# A helical minibinder against a Cytophagales viral A-type inclusion protein

The starting design was a 65-residue minibinder whose two helices lay against a largely helical face of its target, a viral A-type inclusion protein from Cytophagales (possibly one domain of it). All structures and outcomes here came from computation, not from binding measurements.

Target sequence: MKQHFLAFAGLILASGSFYACKSAEDTVKEAENEVFAIHDQVMPKIDDIMKLRKQLNQRITSLDSLKASGSTAATLRTDEEREQAYRLRTNLAVADSLMMDWMGRYNGDTLAKLSSDDALRYLNGQKDQITDVKTKVNTSIEQARQFLGKK

Starting binder: MTREEKLEKLEELEADYAAKIVELQELIQQAREEGGTQEIAEAIQDVADEIEMIYMKIWRVEQDL

Computed backbone of the complex, before any changes:
Amino acid sequence: MKQHFLAFAGLILASGSFYACKSAEDTVKEAENEVFAIHDQVMPKIDDIMKLRKQLNQRITSLDSLKASGSTAATLRTDEEREQAYRLRTNLAVADSLMMDWMGRYNGDTLAKLSSDDALRYLNGQKDQITDVKTKVNTSIEQARQFLGKK
Amino acid sequence: MTREEKLEKLEELEADYAAKIVELQELIQQAREEGGTQEIAEAIQDVADEIEMIYMKIWRVEQDL
């Protein structure tokens, strides 16, 4: 009875010790992999941003031509749509800039020089930043697609 | 510049931008595989600076459309 209780408690402590024995180096590597996983989700969408900006530029040109030939009511609607196209293009450009700024500032050399605790704080900050970039990229793309789909 | 000239300039800048993004992606992948050495980090910074320059040119032309 005492040996079974001690063996059961020893197994529980060993299991807890196993989880607590995960190296700080392994934990930092996992955190870095999470950051890169988000980066890899966003990076292909930069091509979509460039294509949507091009389509918005073409839409603005088309709206200017329509304004030159249209009535007063058509002119007001065209001005509204042109303003929206500018805002959407700006949002795409900002999202692109944030992604490029993040990539230029991310520095694996700095990471290698930090203690494990400082490396984890750095990586958690980077994860938050790239997550915010992902949100802006996805939102700007969706809004531009909805606008361009309406014609 | 005329609107047509601005759109043609944008196409040229967009192609340059896309090529530099591919170069940046290759450097980032190299950093993942080999570690973030000082040489790789400096190369990433140099390409990122070139991308910023091209981005600012695109932005400037777009504002004039």

In the middle of the interface, binder Ile21, Leu24, Ile28 and Ile51 covered target Met100 and Met103, while binder Tyr17 and Tyr55 met target Asp96 and Ala93, respectively. At one end, binder Arg32 paired with target Asp40. Toward the other, binder Glu62 sat among target Arg53, Asn57 and Arg89. Each mutant was made from, and compared with, the best binder so far, called the template.

## The polar ends and the helix faces between them

Changing Gln25 to Thr and Glu62 to Asp was computed to be strongly unfavorable. Gln25 had rested on target Met43. Glu62 had formed a salt bridge with target Arg53, a hydrogen bond with Asn57 and a backbone hydrogen bond with Arg89. Both replacements were shorter and may have lacked reach, but the mutant had no reliable pose in which to check this.

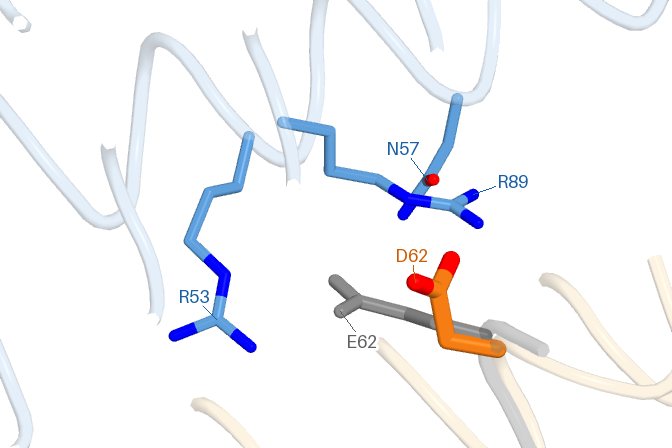
Glu62 to Asp is overlaid on the template's pose near target Arg53, Asn57 and Arg89, with the old side chain gray, the new one orange and target residues blue. The close-ups each come from a single predicted structure, whose polar contacts are dashed; a bond that most other predictions lack is treated as absent in the text.

A mutant combining Ile28 to Tyr, Arg32 to Asp, Ala48 to Ser and Tyr55 to Met was also computed to be highly unfavorable, and its placement was uncertain. Arg32 had lain against target Phe36 while pairing with Asp40, so an aspartate there plausibly turned attraction into repulsion. Disturbing Ile28 on target Met103, or Tyr55 on target Ala93 and Ser97, could have contributed.

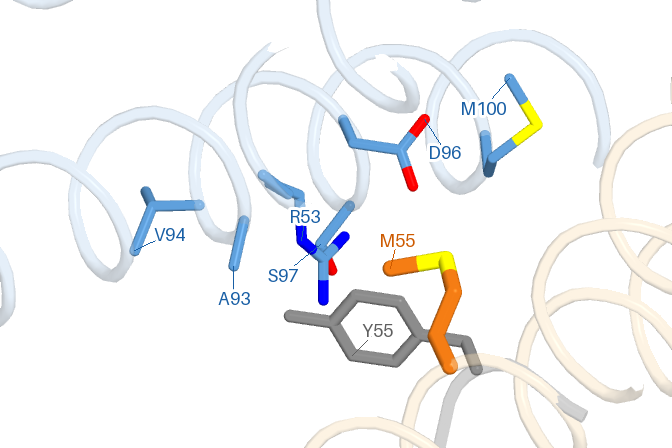
Tyr55 to Met is overlaid on the template's pose near target Ala93, Asp96 and Ser97.

Arg32 to Lys with Glu62 to Ala was computed to be very unfavorable, leaving no dependable model of the complex. Lysine kept the charge that suited target Asp40, though not arginine's flat guanidinium group. Alanine had no carboxylate to offer target Arg53 and Asn57. Either loss might have mattered.

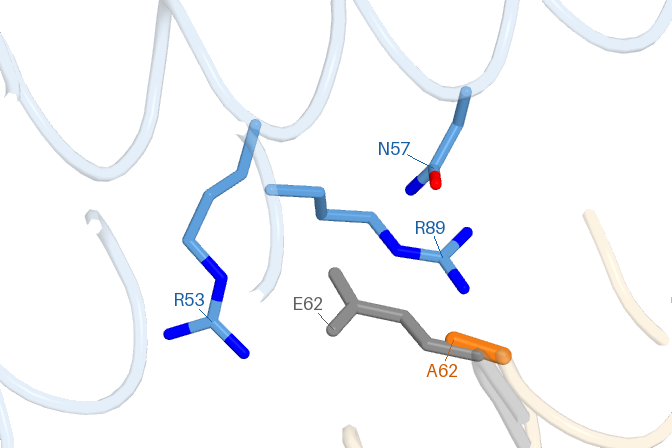
Glu62 to Ala appears on the template's pose with target Arg53, Asn57 and Arg89.

The pair Glu14 to Phe and Gln63 to Asn was computed to be unfavorable. Glu14 had leaned on target Met50, whereas Gln63 had only grazed target Arg89. An aromatic ring can suit methionine, but the nearby target Arg53 and Lys54 may have preferred an acid. No trustworthy pose emerged to test that reading.

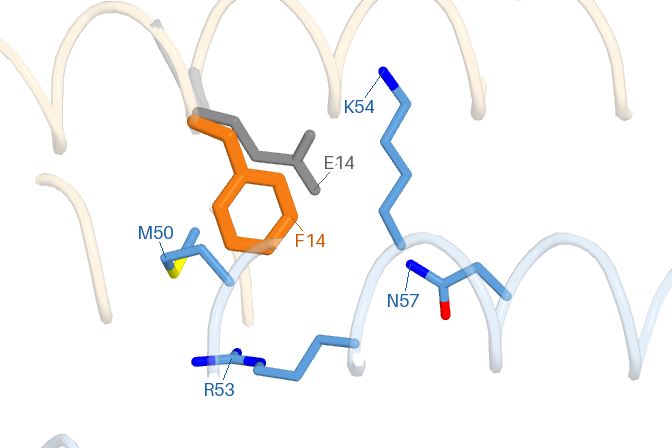
Glu14 to Phe is set on the template's pose beside target Met50, Arg53 and Lys54.

Together, Gln38 to Lys, Ile44 to Phe and Glu62 to Ser were computed to be strongly unfavorable. Gln38 and Ile44 had made only glancing contact with target Asp109 and Met103, respectively. Serine could not replace the charge pairing with target Arg53, and phenylalanine may have crowded its surroundings, although the binder's position was unresolved.

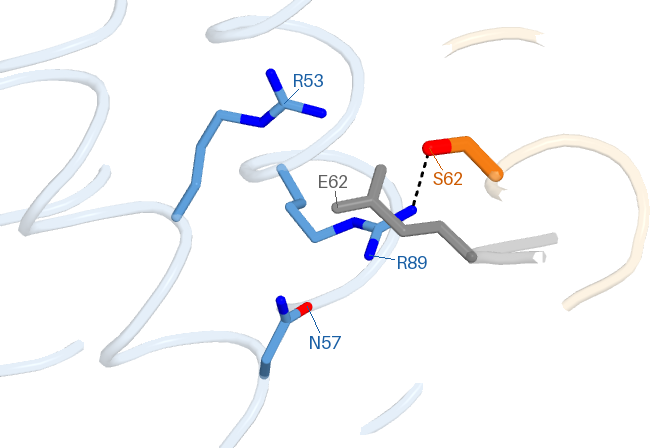
Glu62 to Ser is shown with target Arg53, Asn57 and Arg89.

The next mutant carried Gln38 to Glu, Ala41 to Leu, Ile51 to Val and Glu62 to Lys, and was computed to be highly unfavorable. It could not be placed reliably. In the template's geometry, lysine would have brought positive charge toward target Arg53 and Arg89, while valine would have offered less surface to target Met100.

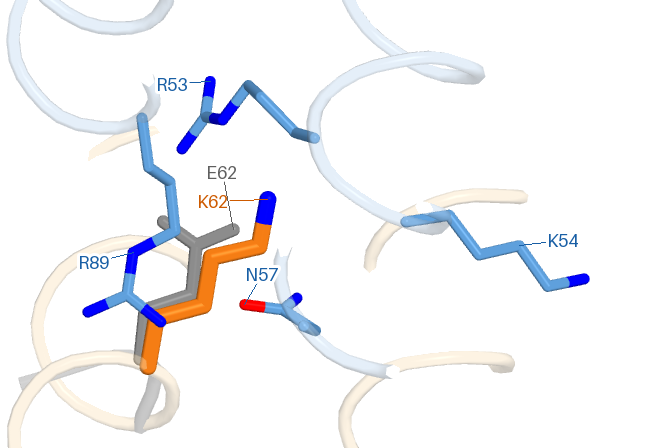
Glu62 to Lys is overlaid on the template's pose among target Arg53, Lys54, Asn57 and Arg89.

Mutating Glu14 to Tyr, Ile21 to Asp and Gln38 to His was computed to be very unfavorable, with no convincing pose. Ile21 had nestled against target Met100. Burying a carboxylate without a polar partner is costly, which made aspartate a reasonable suspect, although its effect was not separated from the others.

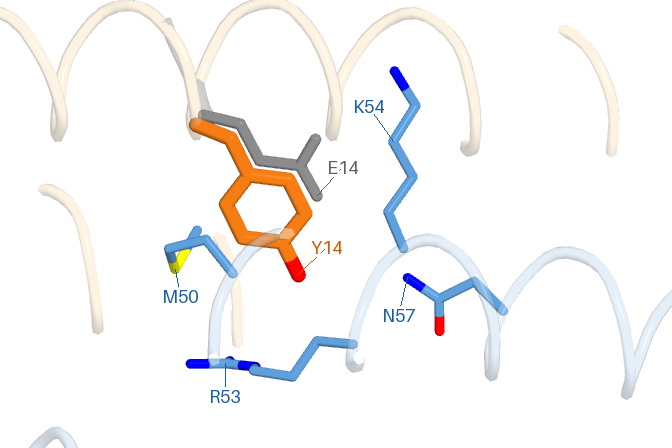
Glu14 to Tyr appears on the template's pose near target Met50, Arg53 and Lys54.

Arg3 to Lys, Tyr55 to Phe, Glu62 to Gly and Leu65 to Ile were jointly computed to be unfavorable. Arg3 had paired with target Asp64, and Leu65 had touched target Asn57. Phenylalanine lacked the hydroxyl that Tyr55 had directed at the backbone of target Ala93, and glycine both removed an acid and risked loosening the helix. The new contacts could not be assigned.

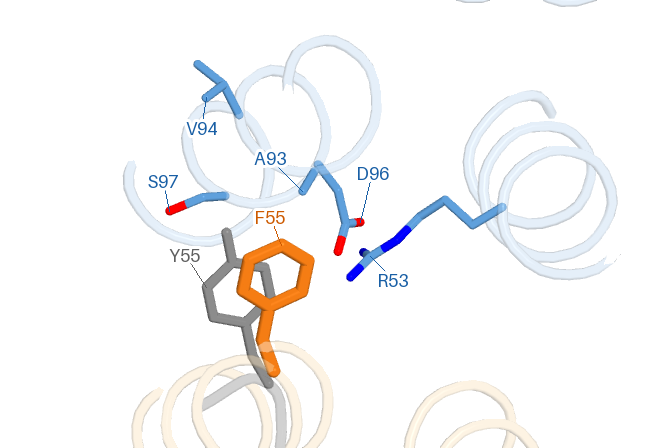
Tyr55 to Phe is set on the template's pose beside target Ala93, Asp96 and Ser97.

When Gly36 to Ser accompanied Glu62 to Lys, the result was computed to be unfavorable. Gly36, in the binder's loop, had merely brushed target Gly108 and Asp109. Charge reversal beside target Arg53 seemed the likelier cause, but the pose was again too uncertain to tell.

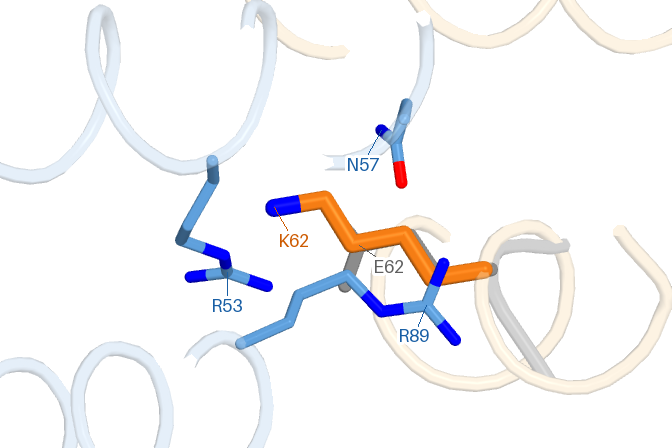
Glu62 to Lys is overlaid on the template's pose with target Arg53, Asn57 and Arg89.

## Along the target helix bearing Asp96 and Met100

Ala41 to Leu with Tyr55 to Leu was computed to be strongly favorable, and this mutant became the template. Ala41 had scarcely reached target Asn107 and Asp109, whereas Leu41 settled against target Asn107 and Gly108. Leu55 gave up tyrosine's hydrogen bond to target Ala93 and lay against target Asp96 instead. Elsewhere, binder Tyr17 gained contact with target Ile46 and binder Glu52 with target Met100, while binder Leu65 lost a backbone hydrogen bond to target Tyr86.

The leucines may have let the helices seat more snugly, outweighing the lost hydrogen bonds. Neither could be credited alone, and Leu41 had already appeared in an unfavorable combination.

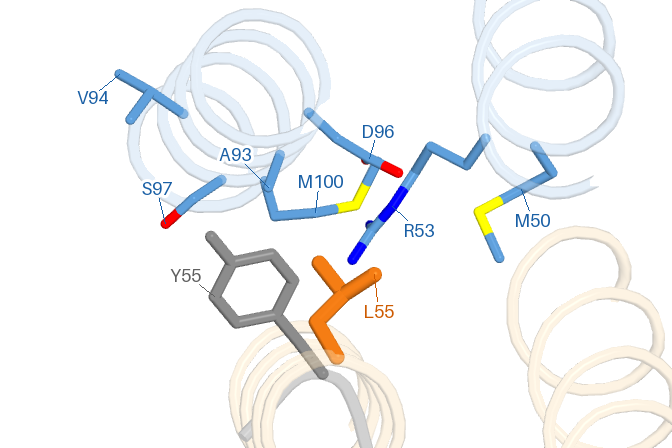
Tyr55 to Leu is shown near target Ala93, Asp96, Ser97 and Met100.

On this template, Leu24 to His and Leu65 to Gln were computed to be highly unfavorable, and the complex was no longer well defined. Leu24 had covered target Met103, and Leu65 had rested on target Asn57. Both replacements were more polar, and histidine in particular probably matched the methionine surface poorly.

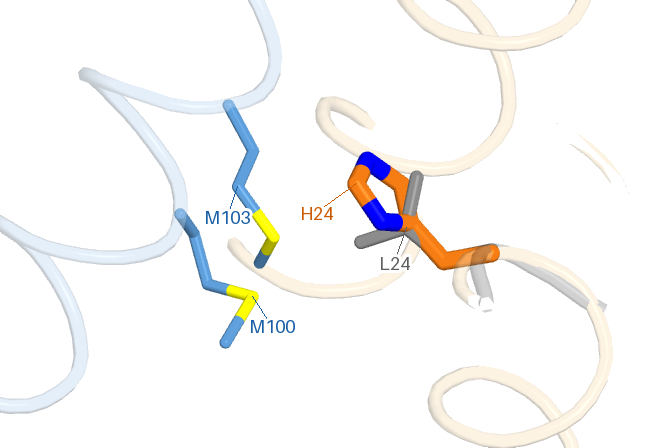
Leu24 to His is overlaid on the template's pose beside target Met100 and Met103.

The combination of Tyr17 to Arg, Glu52 to Leu and Val61 to Leu was computed to be favorable, and all three were carried forward. Tyr17 had contacted target Ile46 and Met50 and hydrogen-bonded to Asp96. Arg17 formed a salt bridge with that aspartate, though it also approached the positive target Arg53. Leu52 gave up a hydrogen bond to target Ser97 but fitted against Ser97, Met100 and Asp101, without the negative charge that Glu52 had held near Asp101. Position 61 made no lasting target contact before or after.

Binder Glu14 also gained a salt bridge with target Arg53, while binder Trp59 lost contact with target Thr90 and Ala93. Better charge matching along this acidic stretch of the target was a plausible explanation for the net gain.

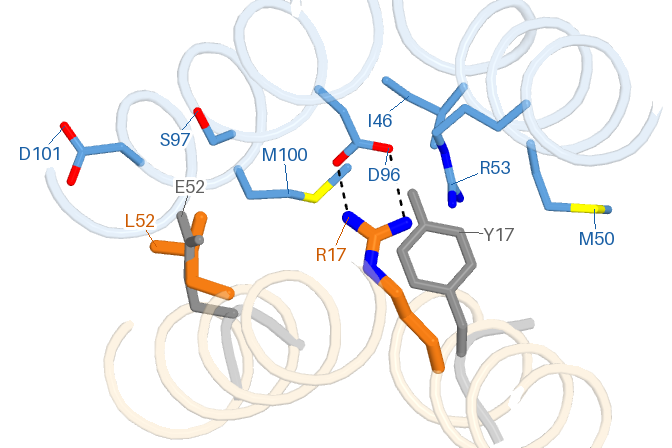
Tyr17 to Arg and Glu52 to Leu are shown with target Arg53, Asp96, Ser97, Met100 and Asp101.

## The binder's termini, loop and neighboring helix faces

Arg3 to Asn together with Glu62 to Asp was computed to be unfavorable. Asn3 lost arginine's hydrogen bond to target Thr61 and salt bridge to target Asp64. Asp62 still paired with target Arg53 and hydrogen-bonded to Asn57, but no longer formed the salt bridge with Arg89 that Glu62 made in this template. Binder residues 62 and 65 also stopped packing against target Asn57. The shorter side chains apparently cost more than a new salt bridge between binder Glu14 and target Lys54 returned.

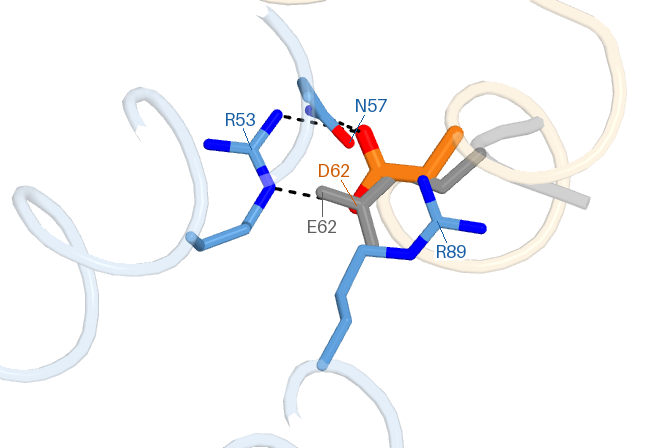
Glu62 to Asp is shown among target Arg53, Asn57 and Arg89.

A mutant with Leu13 to Met, Ala19 to Glu, Thr37 to Ser and Ile40 to Leu was computed to be favorable and became the template. None of the original residues had touched the target consistently, and of the new ones only Ser37 brushed it, at Asp109. The contacts did not explain the gain.

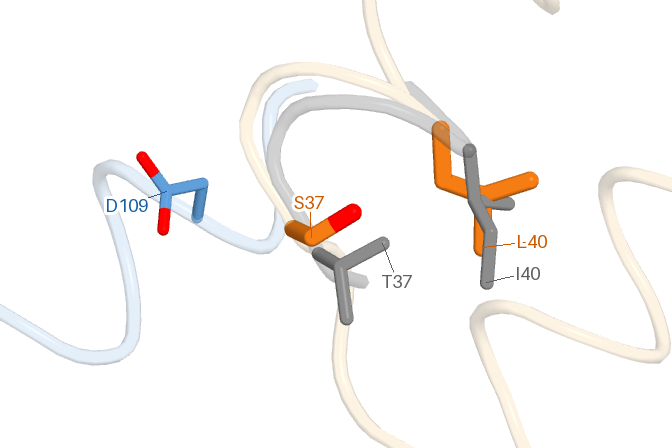
Thr37 to Ser and Ile40 to Leu are shown with target Asp109.

Introducing Gln38 to Glu and Glu62 to Ser was computed to be strongly unfavorable, and no reliable pose remained. Serine could not sustain the salt bridges to target Arg53 and Arg89, and the new acid at position 38 may have been repelled by target Asp109.

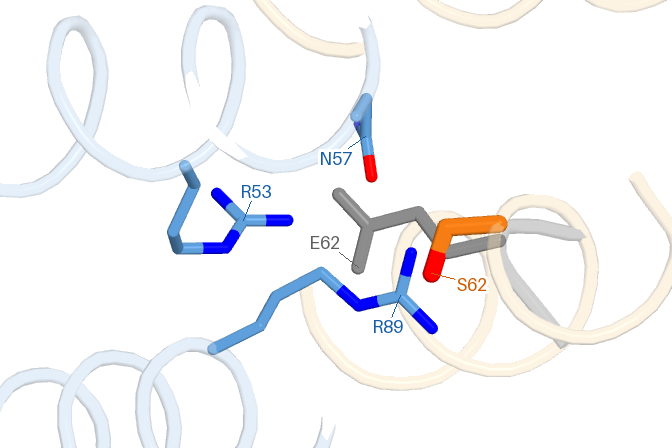
Glu62 to Ser appears on the template's pose near target Arg53, Asn57 and Arg89.

Leu24 to Arg with Glu62 to Leu was computed to be very unfavorable. The mutant's placement was uncertain, but the template suggested a double mismatch: a charge against the nonpolar target Met103, and a hydrocarbon where target Arg53 and Arg89 had been paired with an acid.

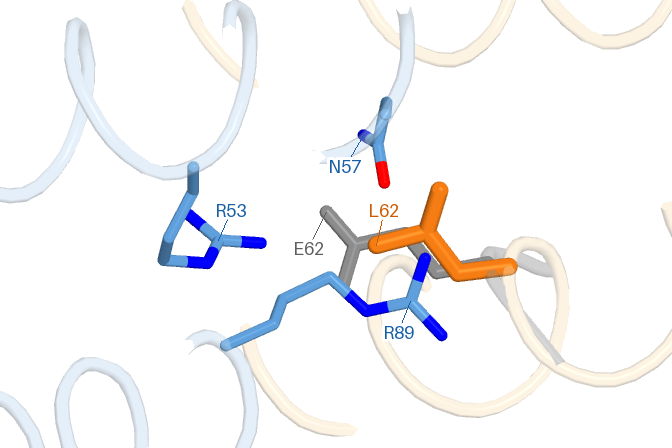
Glu62 to Leu is overlaid on the template's pose beside target Arg53, Asn57 and Arg89.

## The interface as a whole

The best design carried Leu13 to Met, Tyr17 to Arg, Ala19 to Glu, Thr37 to Ser, Ile40 to Leu, Ala41 to Leu, Glu52 to Leu, Tyr55 to Leu and Val61 to Leu. It was computed to be far more favorable than the start, and its interface was predicted with confidence.

Final binder: MTREEKLEKLEEMEADRAEKIVELQELIQQAREEGGSQELLEAIQDVADEILMILMKIWRLEQDL

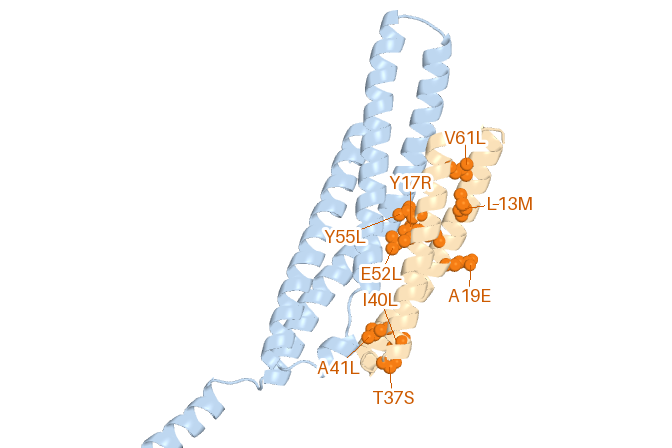
The final complex is shown with the target pale blue, the binder pale orange and the side chains that differ from the start as orange spheres.

The predictions favored a nonpolar center, with binder Ile21 and Ile51 on target Met100 and binder Leu24 and Ile28 on target Met103. They also favored leucines at binder positions 52 and 55, along target Asp96 to Asp101, and at position 41, against the target loop around Asn107.

Around that center, the favored design matched the target's charges. Binder Arg3, Arg17 and Arg32 met target Asp64, Asp96 and Asp40, respectively, and binder Glu11 and Glu14 met target Lys54 and Arg53. Position 62 appeared to need a long acidic side chain able to reach target Arg53, Asn57 and Arg89, since every mutant that replaced Glu62 was computed to be unfavorable.

Because mutations always came in groups, these preferences remained inferences. Within that limit, the predictions favored keeping Glu62 and the outer salt bridges, and avoiding polar or charged side chains against target Met100 and Met103, aromatic rings at binder position 14, and acids facing the target's aspartates.